# Minibinder variants against a Microviridae nonstructural protein

## The starting interface

The starting design is an 86-residue minibinder that lays two helices against a nonstructural protein from Microviridae sp.

Target sequence: MIKFLYTVYDSKARTYSNPFTAVNQQVAIRDFTQAANDINSQIHQFPGDFKLLEIGEFDDESCVMNLHPEPLPLGLAHNYLESERNYDVRS

Starting binder: SERERFLEKLEFMKGAFREQFDNFLERLFGRGEAERMTRREADREFDKFMDVIARVMKNEFGDNPEAERELRKMRREFRSEFERQL

The predicted pose of the binder on its target:
Amino acid sequence: MIKFLYTVYDSKARTYSNPFTAVNQQVAIRDFTQAANDINSQIHQFPGDFKLLEIGEFDDESCVMNLHPEPLPLGLAHNYLESERNYDVRS
Amino acid sequence: SERERFLEKLEFMKGAFREQFDNFLERLFGRGEAERMTRREADREFDKFMDVIARVMKNEFGDNPEAERELRKMRREFRSEFERQL
């Protein structure tokens, strides 16, 4: 099956995370969104500093990896904050 | 608002793809990779770059006409810039 490779960039540390896979873009965004809304995470505390990127593909049957010509940013963590849409919930 | 989040994300992606396209051009032409490529190979690299952008945009925005218009504009601008490097 073709999986996709992702990373998270921290603009203050100027580093990319260890890459990770997801079966598609929507799953990667869901997992990143969950991290962005976890009150214990750095991503939640500094959501303007972290961006999600898709960097390539990985076929888990052939072990073939194909990187994209360039990493493609998908969004900043602040784009996915559920709390901004639901701030009528007790603050 | 939902409209504000849409516009914010669209502008983020446009800016990010512009930056990545500039990096793409610098890698291919500024560091001499294109000197070792046929015209067809260089065209294939550009098409791969744009195909990933198009897929990411469609996954994010679906068939939204505003997003599709911006993708078409971006493809034209990037193609023109790419052709000037060849």

Both helices meet the target's stretch from His68 to Leu74, a loop leading into a strand. Binder Phe24, Lys48 and Phe49 cover target Pro69, while binder Phe17, Val52 and Ile53 gather around target Leu72. Binder Arg5, Arg27 and Arg55 form salt bridges with target Glu84, Glu70 and Glu54, respectively.

All structures here are computed, and each effect is judged from the predicted interface rather than measured. Each trial makes one edit to the parent, the best design so far, and is compared with it.

## Helix 1 along the target's loop and strand

Trial 1 changes binder phenylalanine 24 to tryptophan. The phenylalanine rests against target Pro69 and Glu70. The edit is expected to hurt. The variant cannot be placed reliably on the target, so its contacts are unknown, but the larger ring may fit poorly against the loop.

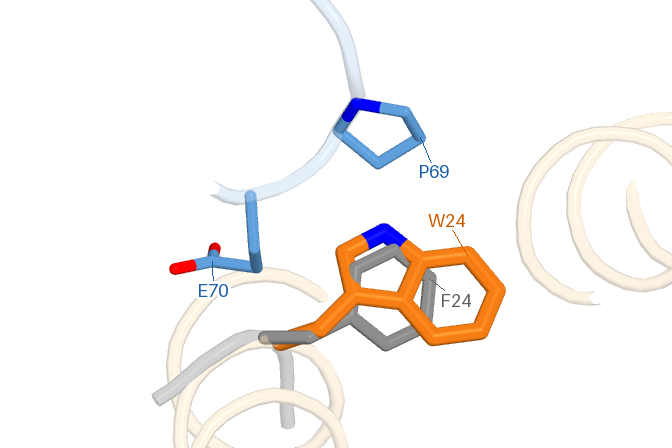
Phenylalanine 24 to tryptophan, with the old side chain in gray, the new one in orange, and target Pro69 and Glu70 in blue. Throughout, dashed lines are the polar contacts of just the one model drawn; the text counts only contacts that most of the models share.

Trial 2 takes binder alanine 16 to methionine, where the alanine's methyl group meets target Pro73. The predicted effect is strongly negative. No dependable pose emerges; a long side chain may lack room this close to the strand.

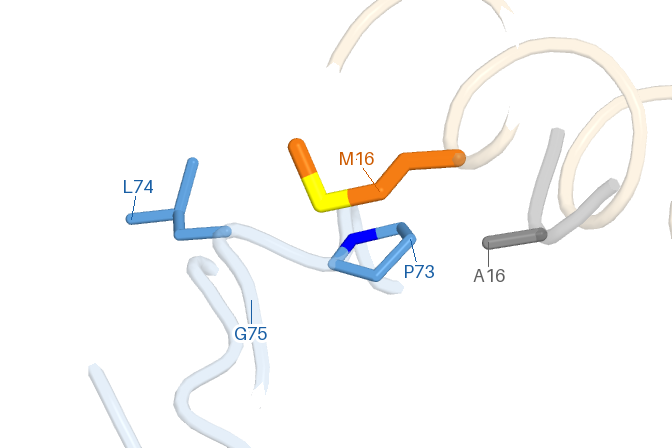
Alanine 16 to methionine, beside target Pro73, Leu74 and Gly75.

In trial 3 the edit is binder glutamate 8 to leucine, at a position that only grazes target His78 and Asn79. The variant is predicted to bind much more weakly. Its placement is uncertain, and the glutamate's faint contacts do not explain the loss.

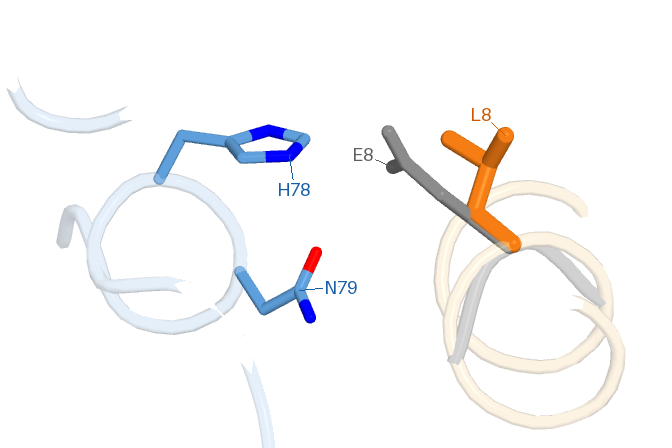
Glutamate 8 to leucine, overlaid on the parent's pose near target His78 and Asn79.

## The hydrophobic center and its rim

Trial 4 changes binder isoleucine 53 to lysine. The isoleucine lies against target Leu72. This is expected to hurt badly. The prediction gives no trustworthy arrangement, possibly because a charge is costly among hydrophobic side chains.

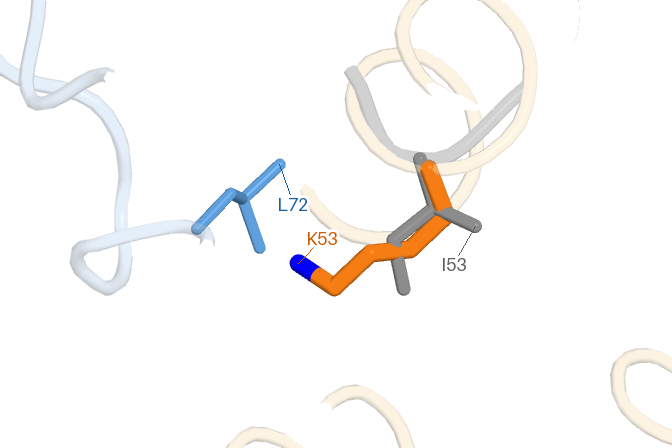
Isoleucine 53 to lysine, overlaid on the parent's pose beside target Leu72.

Trial 5 converts binder glutamate 60 to lysine. The glutamate brushes target Gln25, Ile29 and Tyr80. Predicted binding is far weaker. The new contacts cannot be read with confidence, though reversing the charge may upset the local electrostatics.

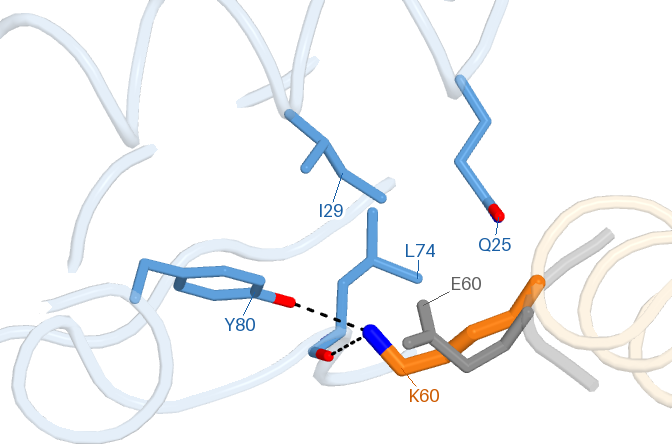
Glutamate 60 to lysine, with target Gln25, Ile29, Leu74 and Tyr80.

Trial 6 changes binder valine 56 to methionine at a contact with target Leu74. The predicted effect is large and negative. The pose is unresolved; a compact side chain may fit here more easily than a long, flexible one.

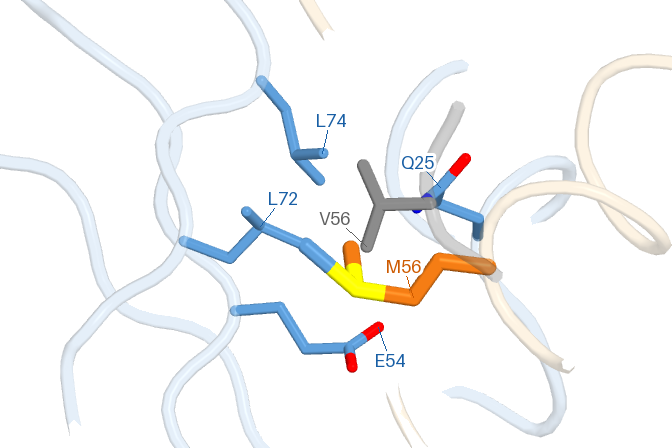
Valine 56 to methionine, with target Gln25, Glu54, Leu72 and Leu74.

Trial 7 takes binder phenylalanine 24 to aspartate, replacing the ring that covers target Pro69 and Glu70. The edit is expected to hurt greatly, and no reliable complex results. Aspartate probably gives up nonpolar contact and repels Glu70. Together with trial 1, this suggests that both size and chemistry matter here.

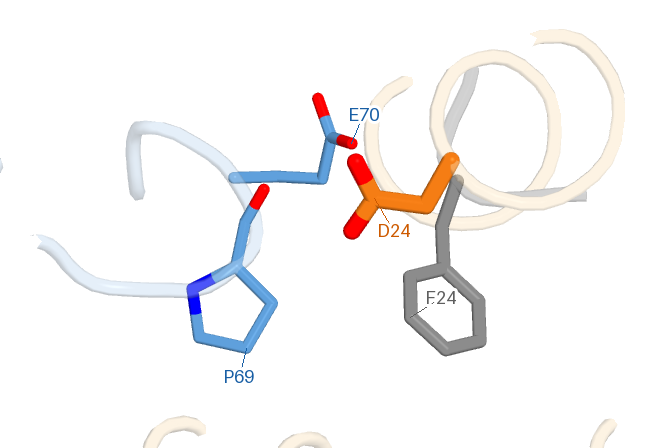
Phenylalanine 24 to aspartate, overlaid on the parent's pose by target Pro69 and Glu70.

Trial 8 changes binder lysine 9 to leucine. The lysine makes only glancing contact with target Asn79 and Tyr80. The variant is predicted to bind more weakly. Its position on the target is in doubt, leaving the cause unclear.

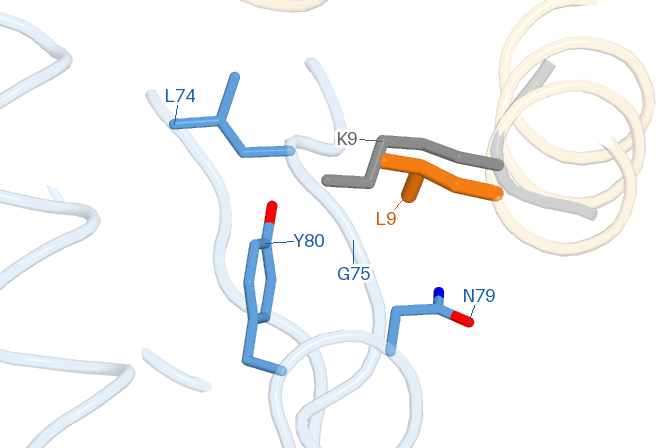
Lysine 9 to leucine, near target Leu74, Gly75, Asn79 and Tyr80.

In trial 9 the edit is binder glutamate 60 to tyrosine, at the light contact with target Gln25, Ile29 and Tyr80. The predicted effect is sharply negative. Without a credible pose, either the ring's bulk or the missing charge could be responsible.

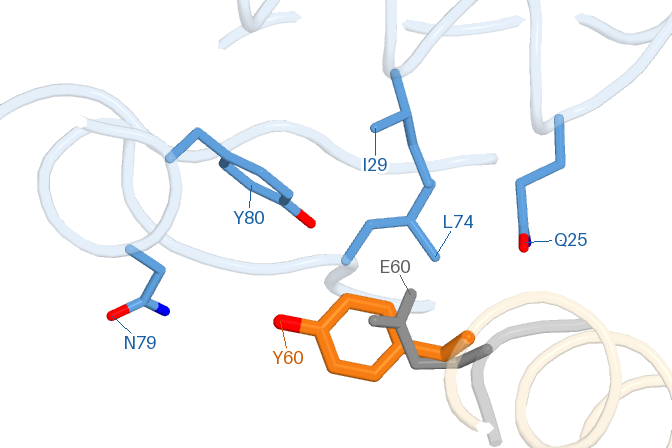
Glutamate 60 to tyrosine, with target Gln25, Ile29, Leu74, Asn79 and Tyr80.

Trial 10 changes binder glutamate 60 to glutamine, putting a neutral amide in place of the acid that skims those same three target residues. This is expected to hurt, and the placement is again unreliable. Glutamine nearly preserves the shape, so the three substitutions together suggest that the negative charge matters.

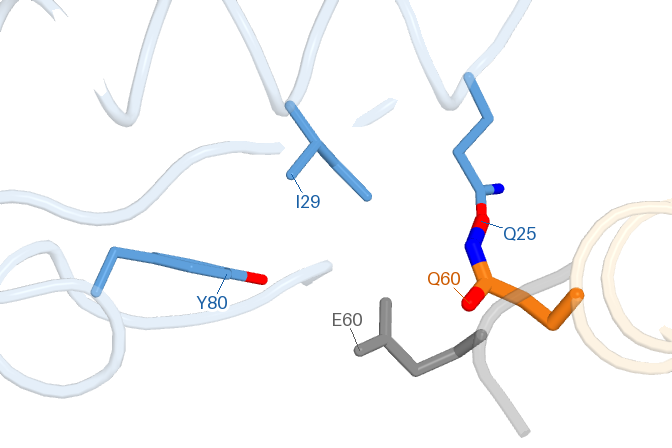
Glutamate 60 to glutamine, with target Gln25, Ile29 and Tyr80.

Trial 11 lengthens binder asparagine 23 to glutamine. The asparagine just reaches target Glu70. Much weaker binding is predicted. The variant has no well-defined pose, and the old contact does not account for so large a response.

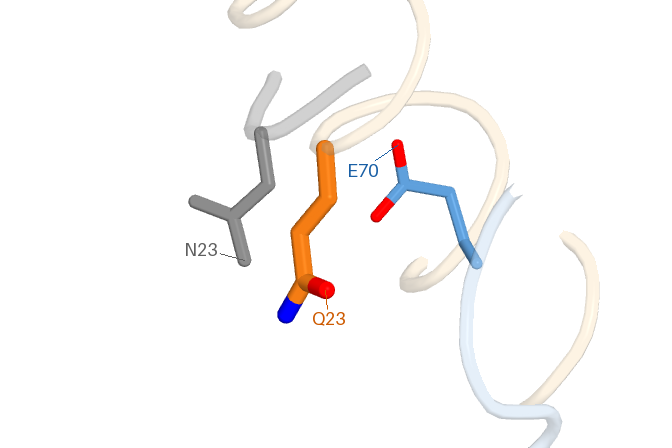
Asparagine 23 to glutamine, beside target Glu70.

Trial 12 shortens binder isoleucine 53 to alanine, where the isoleucine meets target Leu72. The predicted effect is about neutral, so the starting design remains the parent. Alanine hardly reaches Leu72, and binder Phe12 loses contact with target Leu76. Isoleucine's bulk seems dispensable, which points to lysine's charge or length as the problem in trial 4.

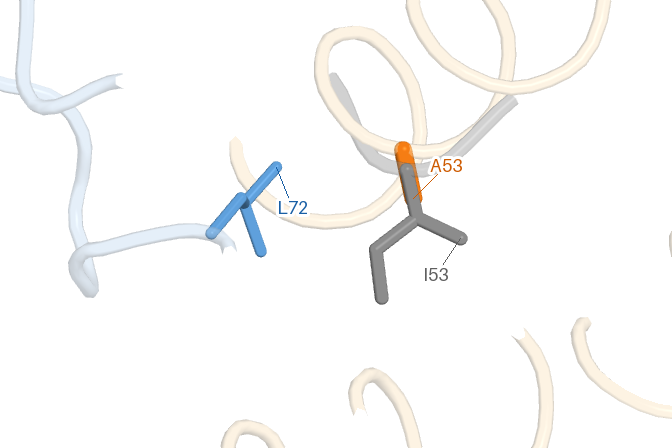
Isoleucine 53 to alanine, beside target Leu72.

## Toward the two ends of helix 2

Trial 13 changes binder glutamate 45 to tryptophan. The glutamate has only a marginal contact with target Pro69. The edit is expected to help, and this variant becomes the parent. Trp45 now lies against Pro69, and the gain probably reflects how well a broad aromatic surface covers a proline ring.

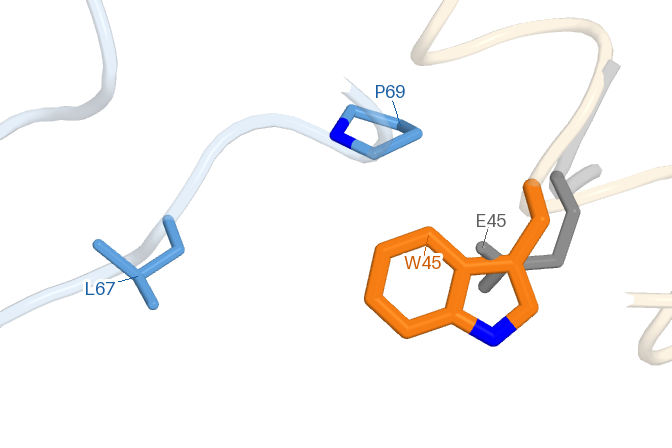
Glutamate 45 to tryptophan, with target Leu67 and Pro69.

Trial 14 takes binder asparagine 59 to arginine. The asparagine rests on target Gln25 and hydrogen-bonds to it, with a backbone hydrogen bond to target Gln26 as well. The variant is predicted to bind much more tightly and becomes the parent, carrying Trp45 with it.

Arg59 trades those contacts for packing against target Phe4 and a salt bridge with target Glu54, and the binder shifts. Binder Glu19 gains a salt bridge with target Lys51 and a contact with Pro73, while binder Gln20 hydrogen-bonds to the backbone of target Glu70. Binder Phe12 leaves target Pro73, Gly75 and Leu76. Arginine's long chain and charged tip plausibly suit an aromatic ring beside an acid, although the rearranged contacts elsewhere may supply part of the gain.

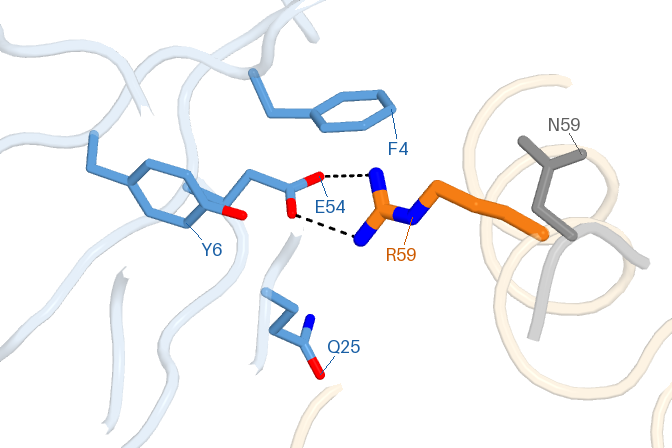
Asparagine 59 to arginine, with the old binder overlaid on the new pose near target Phe4, Tyr6, Gln25 and Glu54.

## Around target Pro69 and Glu70

Trial 15 changes binder asparagine 23 to arginine. In the current parent, the asparagine sits against target Glu70. The predicted effect is negative, and the edit is dropped. Arginine keeps the contact and adds a salt bridge with Glu70, so the contacts do not explain the result. The bridge may not repay the cost of ordering a flexible side chain and stripping water from two charges.

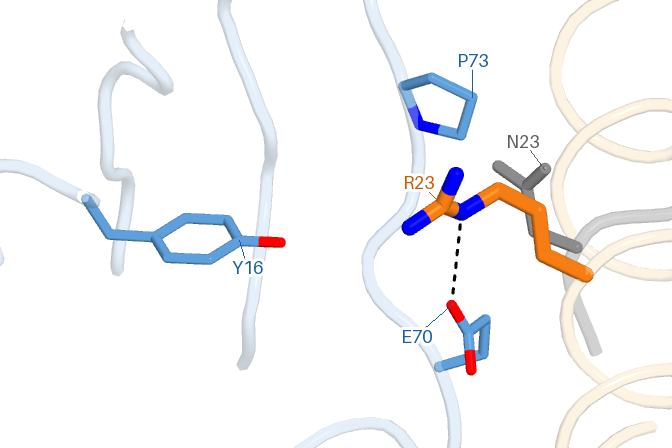
Asparagine 23 to arginine, with target Tyr16, Glu70 and Pro73.

Trial 16 converts binder glutamine 20 to tyrosine. The glutamine runs along target Glu70, Pro71, Leu72 and Pro73 and hydrogen-bonds to the Glu70 backbone. Binding is predicted to weaken, so the parent is unchanged. Tyrosine touches the same residues but lacks the hydrogen bond, a likely reason for the loss. Nearby, binder Arg27 gains packing against target Glu70 as binder Phe24 loses it.

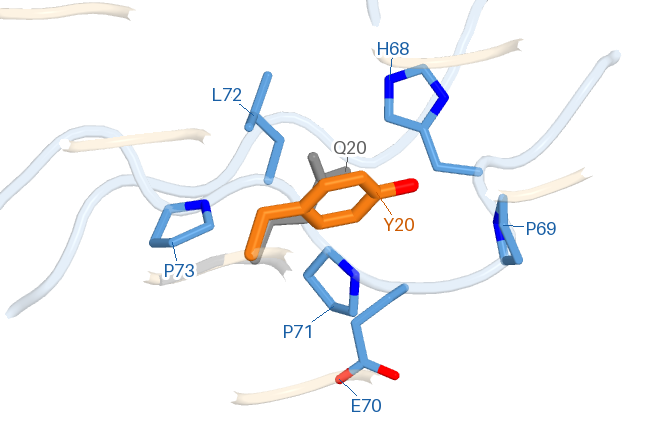
Glutamine 20 to tyrosine, along target His68 through Pro73.

Trial 17 changes binder phenylalanine 49 to valine. In the parent, the ring leans on target Glu70. The predicted effect is positive, and the edit is kept. Val49 contacts target Pro69 instead, and binder Lys48 also comes against that proline. The smaller side chain may let helix 2 settle more snugly on the loop.

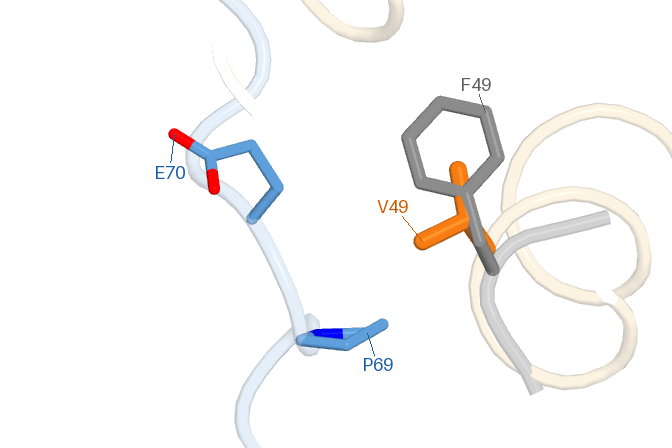
Phenylalanine 49 to valine, with target Pro69 and Glu70.

## The whole interface

The best design of the series combines glutamate 45 to tryptophan, phenylalanine 49 to valine and asparagine 59 to arginine. It is predicted to bind much more tightly than the start, and its interface is modelled with confidence.

Final binder: SERERFLEKLEFMKGAFREQFDNFLERLFGRGEAERMTRREADRWFDKVMDVIARVMKREFGDNPEAERELRKMRREFRSEFERQL

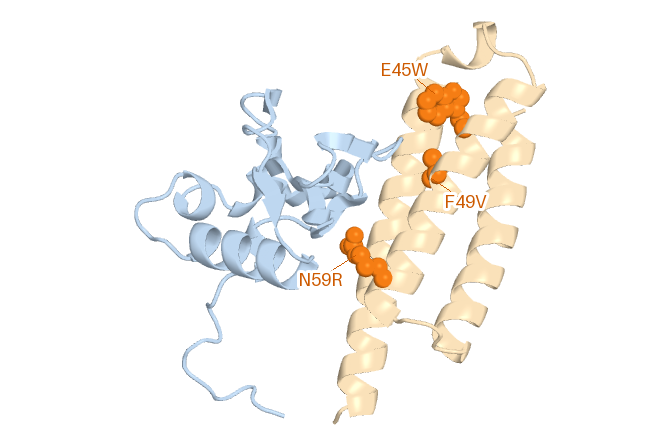
The final complex, with the target in pale blue, the binder in pale orange and the side chains that differ from the start as orange spheres.

The predictions favor nonpolar cover along the target's His68 to Leu74 stretch. Target Pro69 takes an aromatic ring at binder position 45 and a compact hydrophobic residue at 49, supported by binder Lys48 and Val52. Binder Phe17 and Val56 cover target Leu72, binder Phe12 meets target Leu74, and binder Phe24 lies against target Glu70.

Around this patch, they favor matched polar groups. Arginine at binder position 59, reaching target Phe4 and Glu54, brings the largest predicted gain. Binder Gln20 and Arg27 hydrogen-bond to the target loop's backbone. Binder Glu19, Arg27 and Arg55 pair with target Lys51, Glu70 and Glu57, respectively, though no trial edits those three positions.

The predictions disfavor methionine at binder positions 16 and 56, lysine at 53, tryptophan or aspartate at 24, tyrosine at 20, and longer replacements for Asn23, even one that adds a salt bridge. Light contact does not make a position free to change: in the starting design, binder Glu8, Lys9 and Glu60 are each predicted to do better than any substitute tried.